Scientist: The target is a DUF4248 domain-containing protein from Bacteroidales, possibly a single domain of it: MIEFKIRAYGRMELAQLYSPELTGIAAYRKMNKWIVRCPGLQERLSDLGYQPQHRSYTPLEVRAIVDALGEP

The starting design is a 94-residue minibinder: SMVILSLIAELRRILEKKLRELERAGEGESKLGREVKDFLEVLDDVDNDVPPDASDPVSISAFYDIIEVIEFVEGIPELAEMERKFRAGARALQ

Backbone model:
């Protein structure tokens, strides 16, 4: 069993860890909805420097997501 | 922005054509067939969530959400040109 670690992840990569039974696109779609709907999470990511054109999350951004959603 | 909606319409036509081809070949449930179906759902979400008069930040975010999916999918050559168009559309708003 591979243990989840806080590090940088690609956006599709992290989504697939949370929803491994889905296609990458379906997992990505679901992750984006969670981030939009989780109170305060989008604002926290923005404060940490997240931008729409980024293809990956930094370790601090990953920590923010995990704090909001739990470990995958 | 009317630009993203026009590009979504063009991309939808490409994906629908590809899906029909895959289904005729018996590959509608292949990895690529499922990905094309899921991509069409992403486009439906954007159509529903991004009105023609959406603000620039909303439109920019939608452009990059679609670009990420384009880069994920392999095996559809037409997506390379669509990616360039979506990137140009995003840059025009930035």
């Amino acid at each position: 069993m591979i243990e989840f670690k806080i590090r940088a992840y690609g956006r599709m990569e992290l989504a697939q860890l949370y929803s491994p039974e889905l296609t990458g696109i379906a997992a990505y779609r679901k992750m984006n909805k969670w981030i939009v709907r989780c109170p305060g999470l989008q604002e926290r990511l923005s404060d940490l420097g997240y931008q729409p054109q980024h293809r990956s999350y930094t370790p601090l951004e990953v920590r923010a997501i995990v704090d909001a959603l739990g470990e995958p | 922005s009317m630009v993203i909606l026009s590009l979504i319409a063009e991309l939808r036509r490409i994906l629908e054509k590809k899906l029909r081809e895959l289904e005729r070949a018996g590959e509608g449930e292949s990895k690529l067939g499922r990905e094309v179906k899921d991509f069409l759902e992403v486009l439906d979400d954007v159509d529903n969530d991004v009105p023609p008069d959406a603000s620039d930040p909303v439109s920019i975010s939608a452009f990059y959400d679609i670009i990420e999916v384009i880069e994920f999918v392999e095996g559809i050559p037409e997506l390379a040109e669509m990616e360039r168009k979506f990137r140009a559309g995003a840059r025009a708003l930035q």

Where do they meet?

Colleague: The target presents Arg11, Met12, Ile25, Ala26, Tyr28, Arg29, Asn32 and Lys33 on helices, and Thr23 and the stretch from Pro52 to Arg55 on loops. The binder lays helices 2 and 3 across this mix of positive charge and nonpolar surface. All the structures and shifts in binding here are computed, not measured.

Scientist: What does Phe72Met do? In binder helix 3, Phe72 rests against the target's Met12, Gly24 and Ile25.

Colleague: It is expected to reduce affinity, so the start remains the running best. Methionine keeps target Met12 and Ile25 but trades Gly24 for Tyr28. A flexible chain may fit this patch less well than a flat ring.

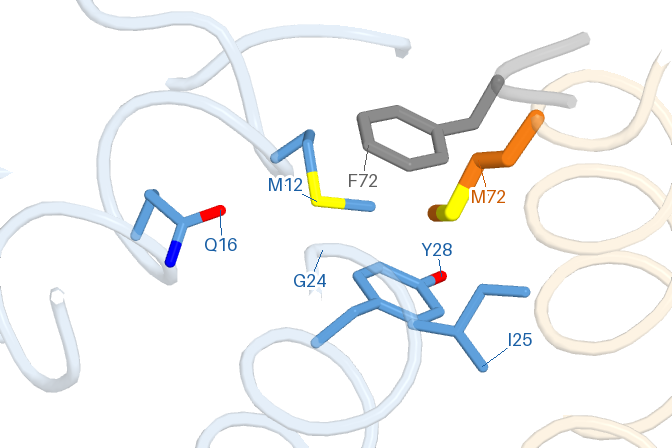
Phe72Met beside target Met12, Gln16, Gly24, Ile25 and Tyr28, with the old side chain gray, the new one orange and target residues blue. Throughout, dashed lines are the polar contacts of just the one model drawn; the discussion ignores those that don't recur across predictions.

Scientist: And Glu35Tyr + Asp45Asn, in helix 2? Glu35 touches target Ile25, while Asp45 forms salt bridges with target Arg29 and Lys33.

Colleague: That mutant scores far below the start, and no reliable bound arrangement emerges. Losing the negative charge opposite two basic residues is a plausible cause, though the tyrosine could also contribute.

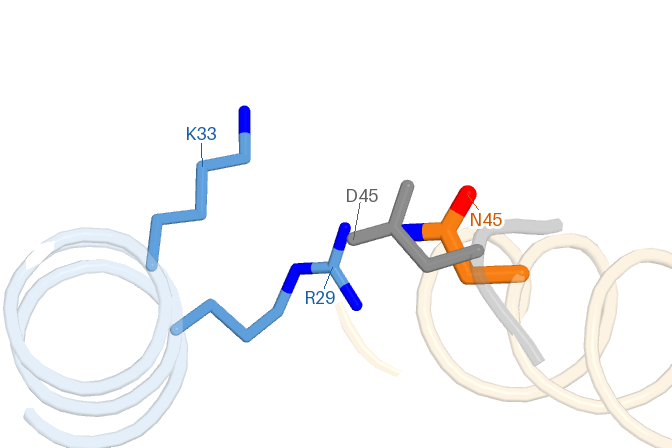
Asp45Asn with target Arg29 and Lys33.

Scientist: Glu68, in helix 3, contacts target Met12 and Tyr28 and pairs with Arg55. What about Glu68Asn?

Colleague: The predicted effect is about neutral, and the change is not kept. Asparagine gives up those contacts for a hydrogen bond to target Tyr28, which may offset the loss.

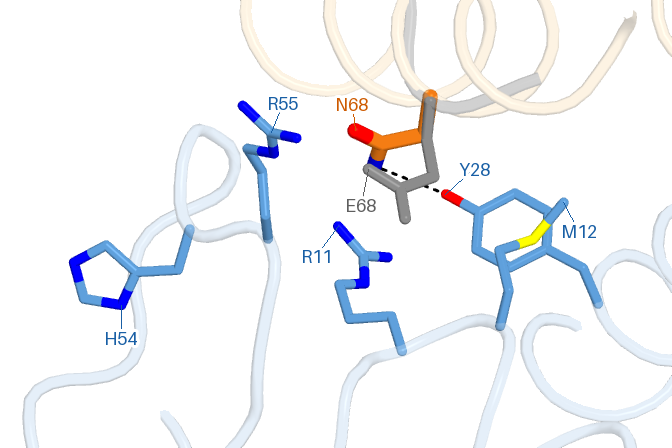
Glu68Asn among target Arg11, Met12, Tyr28, His54 and Arg55.

Scientist: How does Asp45Trp fare, replacing the partner of target Arg29 and Lys33?

Colleague: It underperforms badly in silico and cannot be placed on the target with confidence. This change stands alone, so position 45 appears to matter, probably because a bulky neutral ring cannot pair with positive charges as a small acid does.

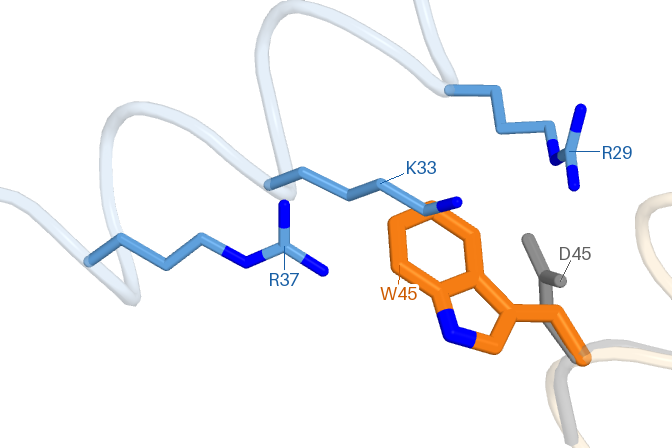
Asp45Trp, laid onto the earlier design's pose, near target Arg29, Lys33 and Arg37.

Scientist: What about Phe72Leu, on the target patch of Met12, Gly24 and Ile25?

Colleague: It is predicted to bind much more weakly than the start, with no dependable pose. Leucine and methionine are both hydrophobic, so this position seems to need something more, perhaps a ring's shape.

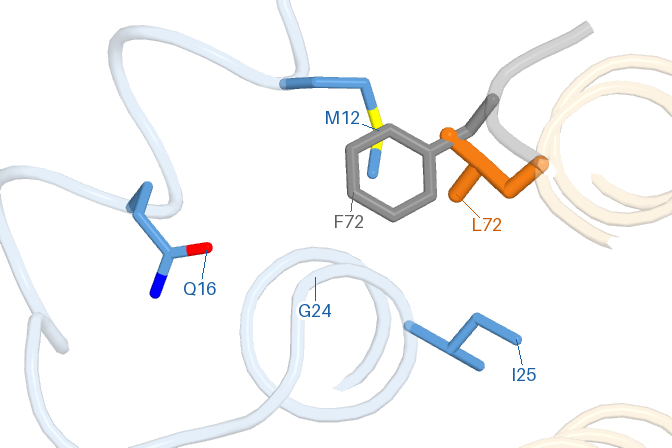
Phe72Leu facing target Met12, Gln16, Gly24 and Ile25.

Scientist: Take Glu41Ala + Phe72His. Glu41, in helix 2, only grazes target Arg29, and Phe72 covers that same patch.

Colleague: The predicted effect is positive, and this mutant becomes the running best. Ala41 settles against target Arg29, while His72 retains target Met12 and Ile25. Alanine may let the arginine lie closer, and histidine preserves a flat ring, but neither change can be credited alone.

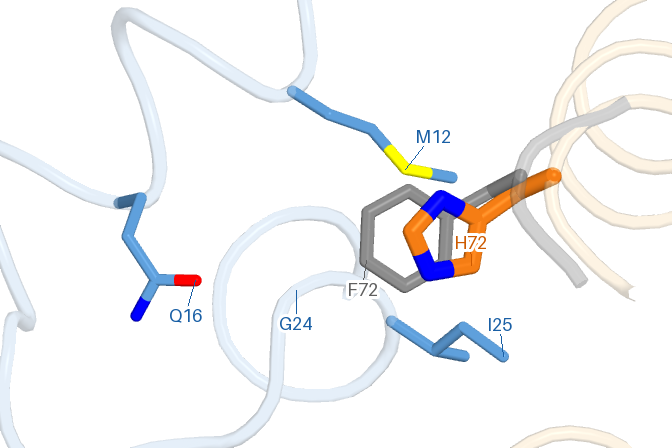
Phe72His facing target Met12, Gln16, Gly24 and Ile25.

Scientist: In helix 3, Asp65 has a salt bridge to target Arg11 and a hydrogen bond to Tyr28. What happens with Asp65Asn?

Colleague: It is expected to enhance affinity and is carried forward. Asn65 hydrogen-bonds to both target residues. A neutral amide generally costs less to withdraw from water than a carboxylate, which may outweigh the lost salt bridge.

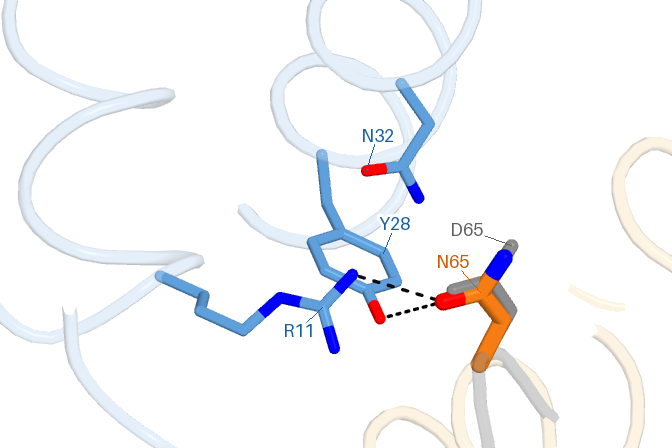
Asp65Asn with target Arg11, Tyr28 and Asn32.

Scientist: And Asn65His + His72Asn? That exchanges the amide bonded to target Arg11 and Tyr28 with the ring on target Met12 and Ile25.

Colleague: The exchange scores far below the running best. His65 keeps the bond to target Tyr28 and reaches Asn32 but loses Arg11. Asn72 holds only target Met12, and the binder's Ile60 loses its contact with target Pro52. Each side chain probably suited its previous place, though the two effects are entangled.

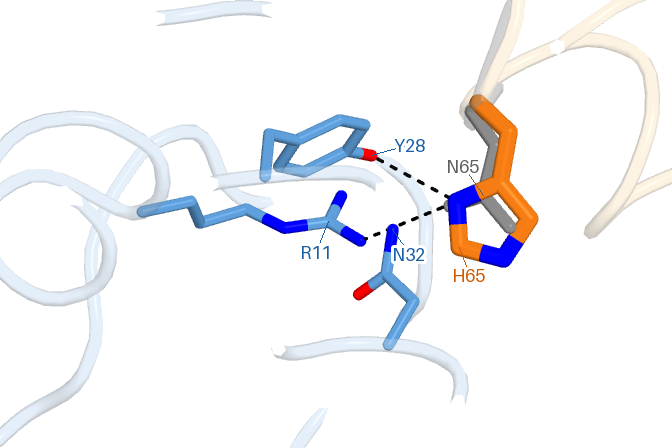
Asn65His with target Arg11, Tyr28 and Asn32.

Scientist: What of Tyr64Ser + Val73Trp? Tyr64, in helix 3, lies against target Pro52 and Gln53, and Val73, in the following loop, just brushes target Ile25.

Colleague: The predicted effect is strongly negative. Ser64 hydrogen-bonds to the backbone of target Pro52, Trp73 meets target Ile25, and binder Glu35 and Ser61 gain contacts too. These may not replace tyrosine's broad packing surface, or the tryptophan may carry its own cost.

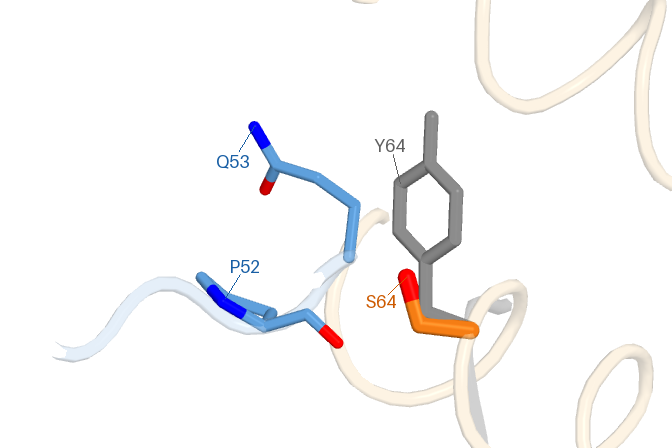
Tyr64Ser beside target Pro52 and Gln53.

Scientist: Consider Ser61Trp + Glu68His, both in helix 3. In the running best, Ser61 scarcely reaches target Pro52, while Glu68 touches target Tyr28 and pairs with Arg55.

Colleague: This pair is expected to reduce affinity sharply. Trp61 lies on target Tyr50 and Pro52, and His68 hydrogen-bonds to target Arg11, Tyr28 and the Gln53 backbone. However, the salt bridge goes, and binder Ile60 leaves target Pro52. Larger side chains might disturb the fit, but the contacts do not clearly explain so large a drop.

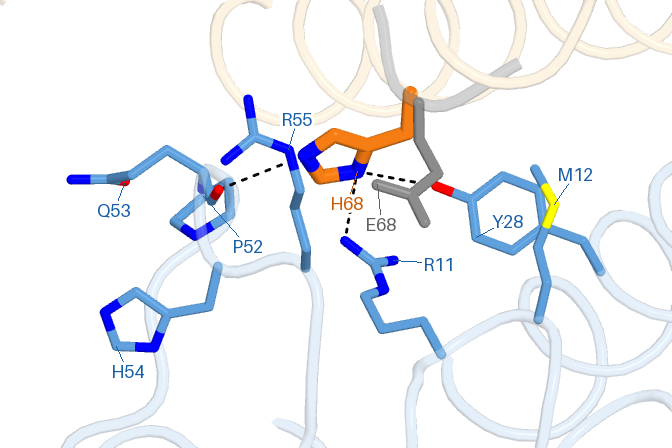
Glu68His among target Arg11, Met12, Tyr28 and Pro52 through Arg55.

Scientist: Val69, in helix 3, sits against target Ile25 and Tyr28. What does Val69Ile do?

Colleague: It outperforms the running best in silico and takes its place. Ile69 has the same neighbours, and its extra carbon probably fills the space more fully. Binder Glu68 also gains a salt bridge to target Arg11 and a hydrogen bond to Tyr28, while binder Asp45 loses packing against target Arg29 but keeps their salt bridge.

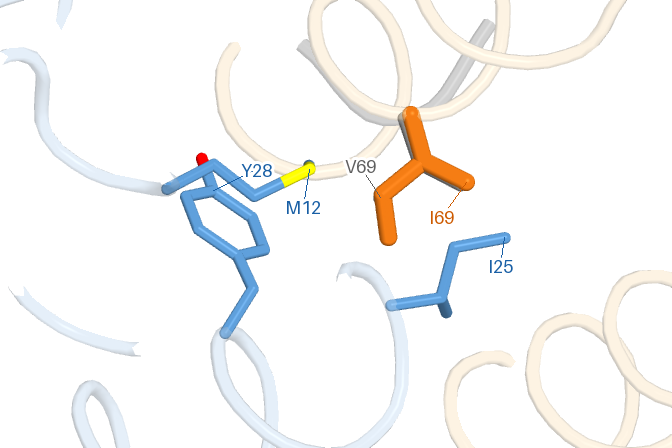
Val69Ile near target Met12, Ile25 and Tyr28.

Scientist: How about Phe39Tyr + Asn65Phe? Phe39, in helix 2, skims target Ile25. Asn65 bonds to target Arg11 and Tyr28 and also leans on that tyrosine.

Colleague: That mutant is predicted to bind far more weakly, and its placement is uncertain. Phenylalanine cannot make the amide's hydrogen bonds, which is a likely cause, although Tyr39 cannot be excluded.

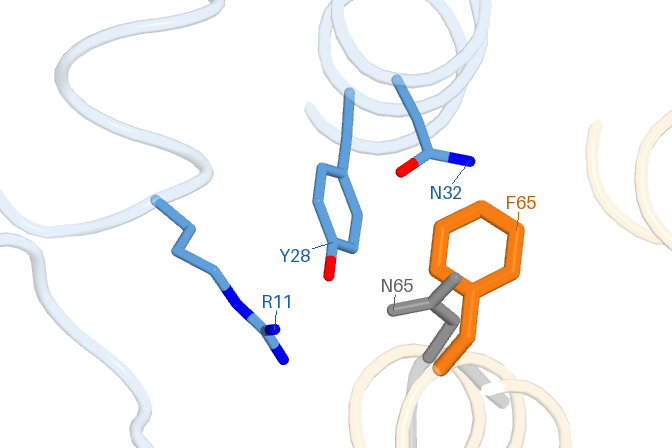
Asn65Phe with target Arg11, Tyr28 and Asn32.

Scientist: And Ile4Leu, in helix 1, where the isoleucine has no consistent target contact?

Colleague: It scores about level with the running best, so Ile4 stays. Leucine makes no lasting contact either, as might be expected of a conservative change away from the interface.

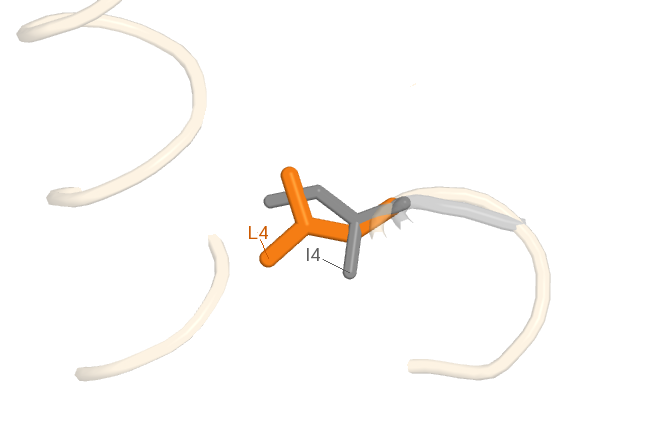
Ile4Leu, with no target residue near enough to be drawn.

Scientist: Glu71, in helix 3, forms a salt bridge with target Arg55. What about Glu71Gln?

Colleague: The predicted effect is negative. Glutamine still hydrogen-bonds to that arginine, but binder Glu68 no longer rests against it. Since glutamine is nearly the same size as glutamate, the charge itself seems useful here.

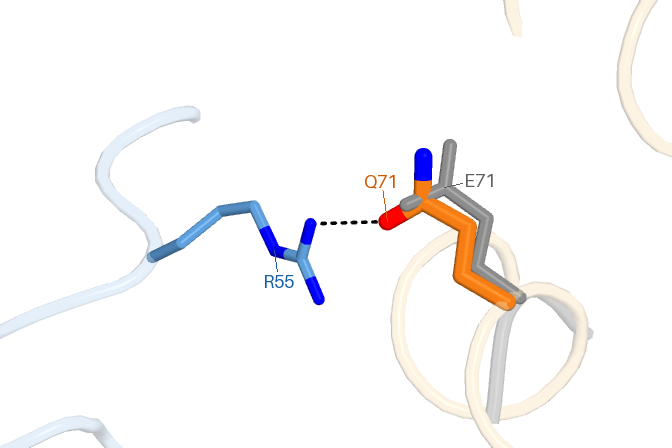
Glu71Gln opposite target Arg55.

Scientist: What happens with Asp45Ala + Glu71Asn? Asp45 pairs with target Arg29 and Lys33, and Glu71 with target Arg55.

Colleague: It underperforms by a wide margin in silico. Ala45 hardly reaches target Arg29, and Asn71 hardly reaches target Arg55. Binder Glu68 also loses its polar links to target Arg11 and Tyr28. Removing charge pairs at both ends of the site probably accounts for the drop, in unknown shares.

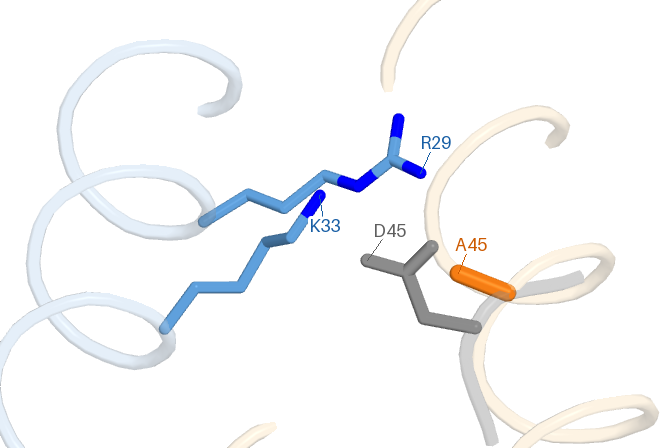
Asp45Ala with target Arg29 and Lys33.

Scientist: And Leu5Phe + Asn65Asp? Leu5, in helix 1, has no persistent target contact, while Asn65 engages target Arg11 and Tyr28.

Colleague: It scores below the running best. Phe5 stays out of the interface. Asp65 regains its salt bridge to target Arg11, but binder Glu68 loses its own, along with its hydrogen bond to target Tyr28. The two acids may compete for one arginine. That agrees with the earlier preference for Asn65, though Phe5 could play a part.

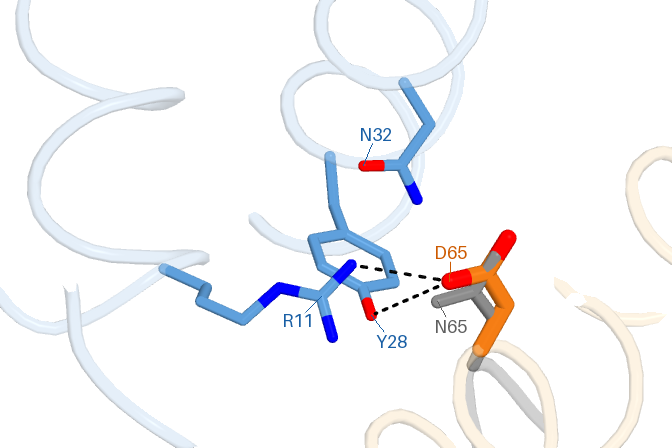
Asn65Asp with target Arg11, Tyr28 and Asn32.

Scientist: In the running best, Glu68 pairs with target Arg11, hydrogen-bonds to Tyr28 and lies against Tyr28 and Arg55. What does Glu68Pro do?

Colleague: It is expected to reduce affinity greatly. Pro68 touches only target Arg55, and the hydrogen bond between binder Asn65 and target Tyr28 shifts to a backbone one. Besides removing the polar group, proline probably distorts helix 3.

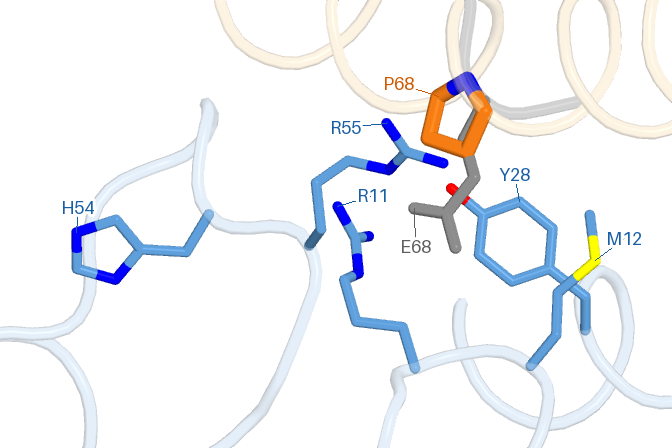
Glu68Pro among target Arg11, Met12, Tyr28, His54 and Arg55.

Scientist: And Glu68Ile, replacing the same contacts with target Arg11, Tyr28 and Arg55?

Colleague: It is predicted to bind more weakly. Isoleucine touches target Arg11 and Tyr28 but cannot hydrogen-bond to them. Since asparagine is tolerated in the starting design, polar bonding may matter more here than charge alone.

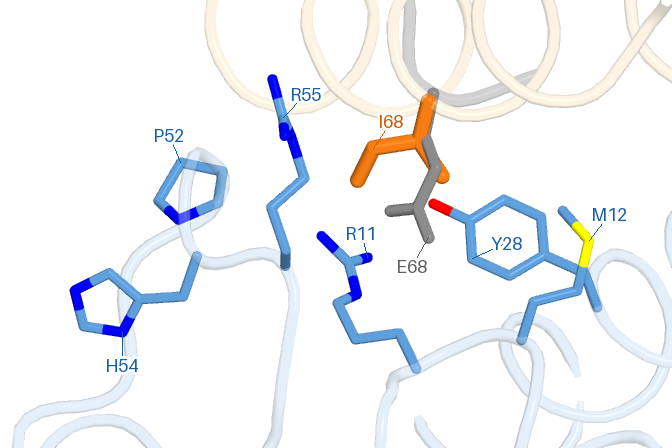
Glu68Ile among target Arg11, Met12, Tyr28, Pro52, His54 and Arg55.

Scientist: Which design ranks highest overall?

Colleague: The one carrying Glu41Ala + Asp65Asn + Val69Ile + Phe72His. It scores far above the start, with a confidently predicted interface. Its sequence is: SMVILSLIAELRRILEKKLRELERAGEGESKLGREVKDFLAVLDDVDNDVPPDASDPVSISAFYNIIEIIEHVEGIPELAEMERKFRAGARALQ

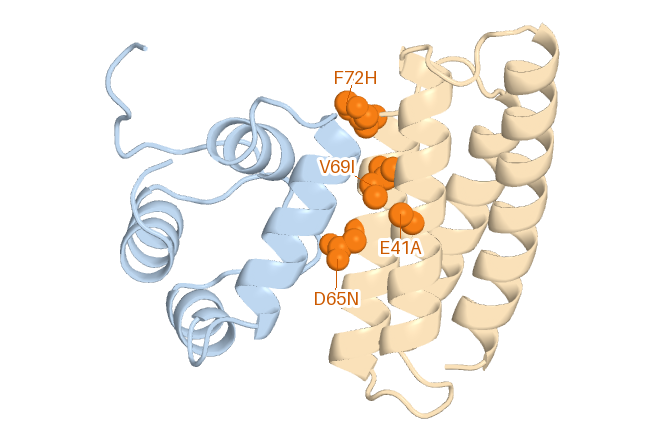
The whole final complex, with the target pale blue, the binder pale orange and side chains that differ from the start as orange spheres.

Scientist: So what does this target want from a binder?

Colleague: The predictions favor acids at both ends of the site: Asp45 for target Arg29 and Lys33, and Glu71 for target Arg55. Between them, target Arg11 and Tyr28 are best served by a neutral amide at binder position 65 beside a hydrogen-bonding residue such as Glu68.

For packing, they favor Ile69 against target Ile25 and Tyr28, and a flat ring at 72 over target Met12 and Ile25. Ala41 against target Arg29 and Tyr64 against target Pro52 also appear suitable, though their support comes only from paired changes. Binder Asp38 hydrogen-bonds to target Thr23 in both the start and the best design, but no mutant tests it.

The predictions argue against neutralizing the outer acids, placing nonaromatic side chains at 72, or putting proline or isoleucine at 68. More tentatively, they also disfavor rings at 65.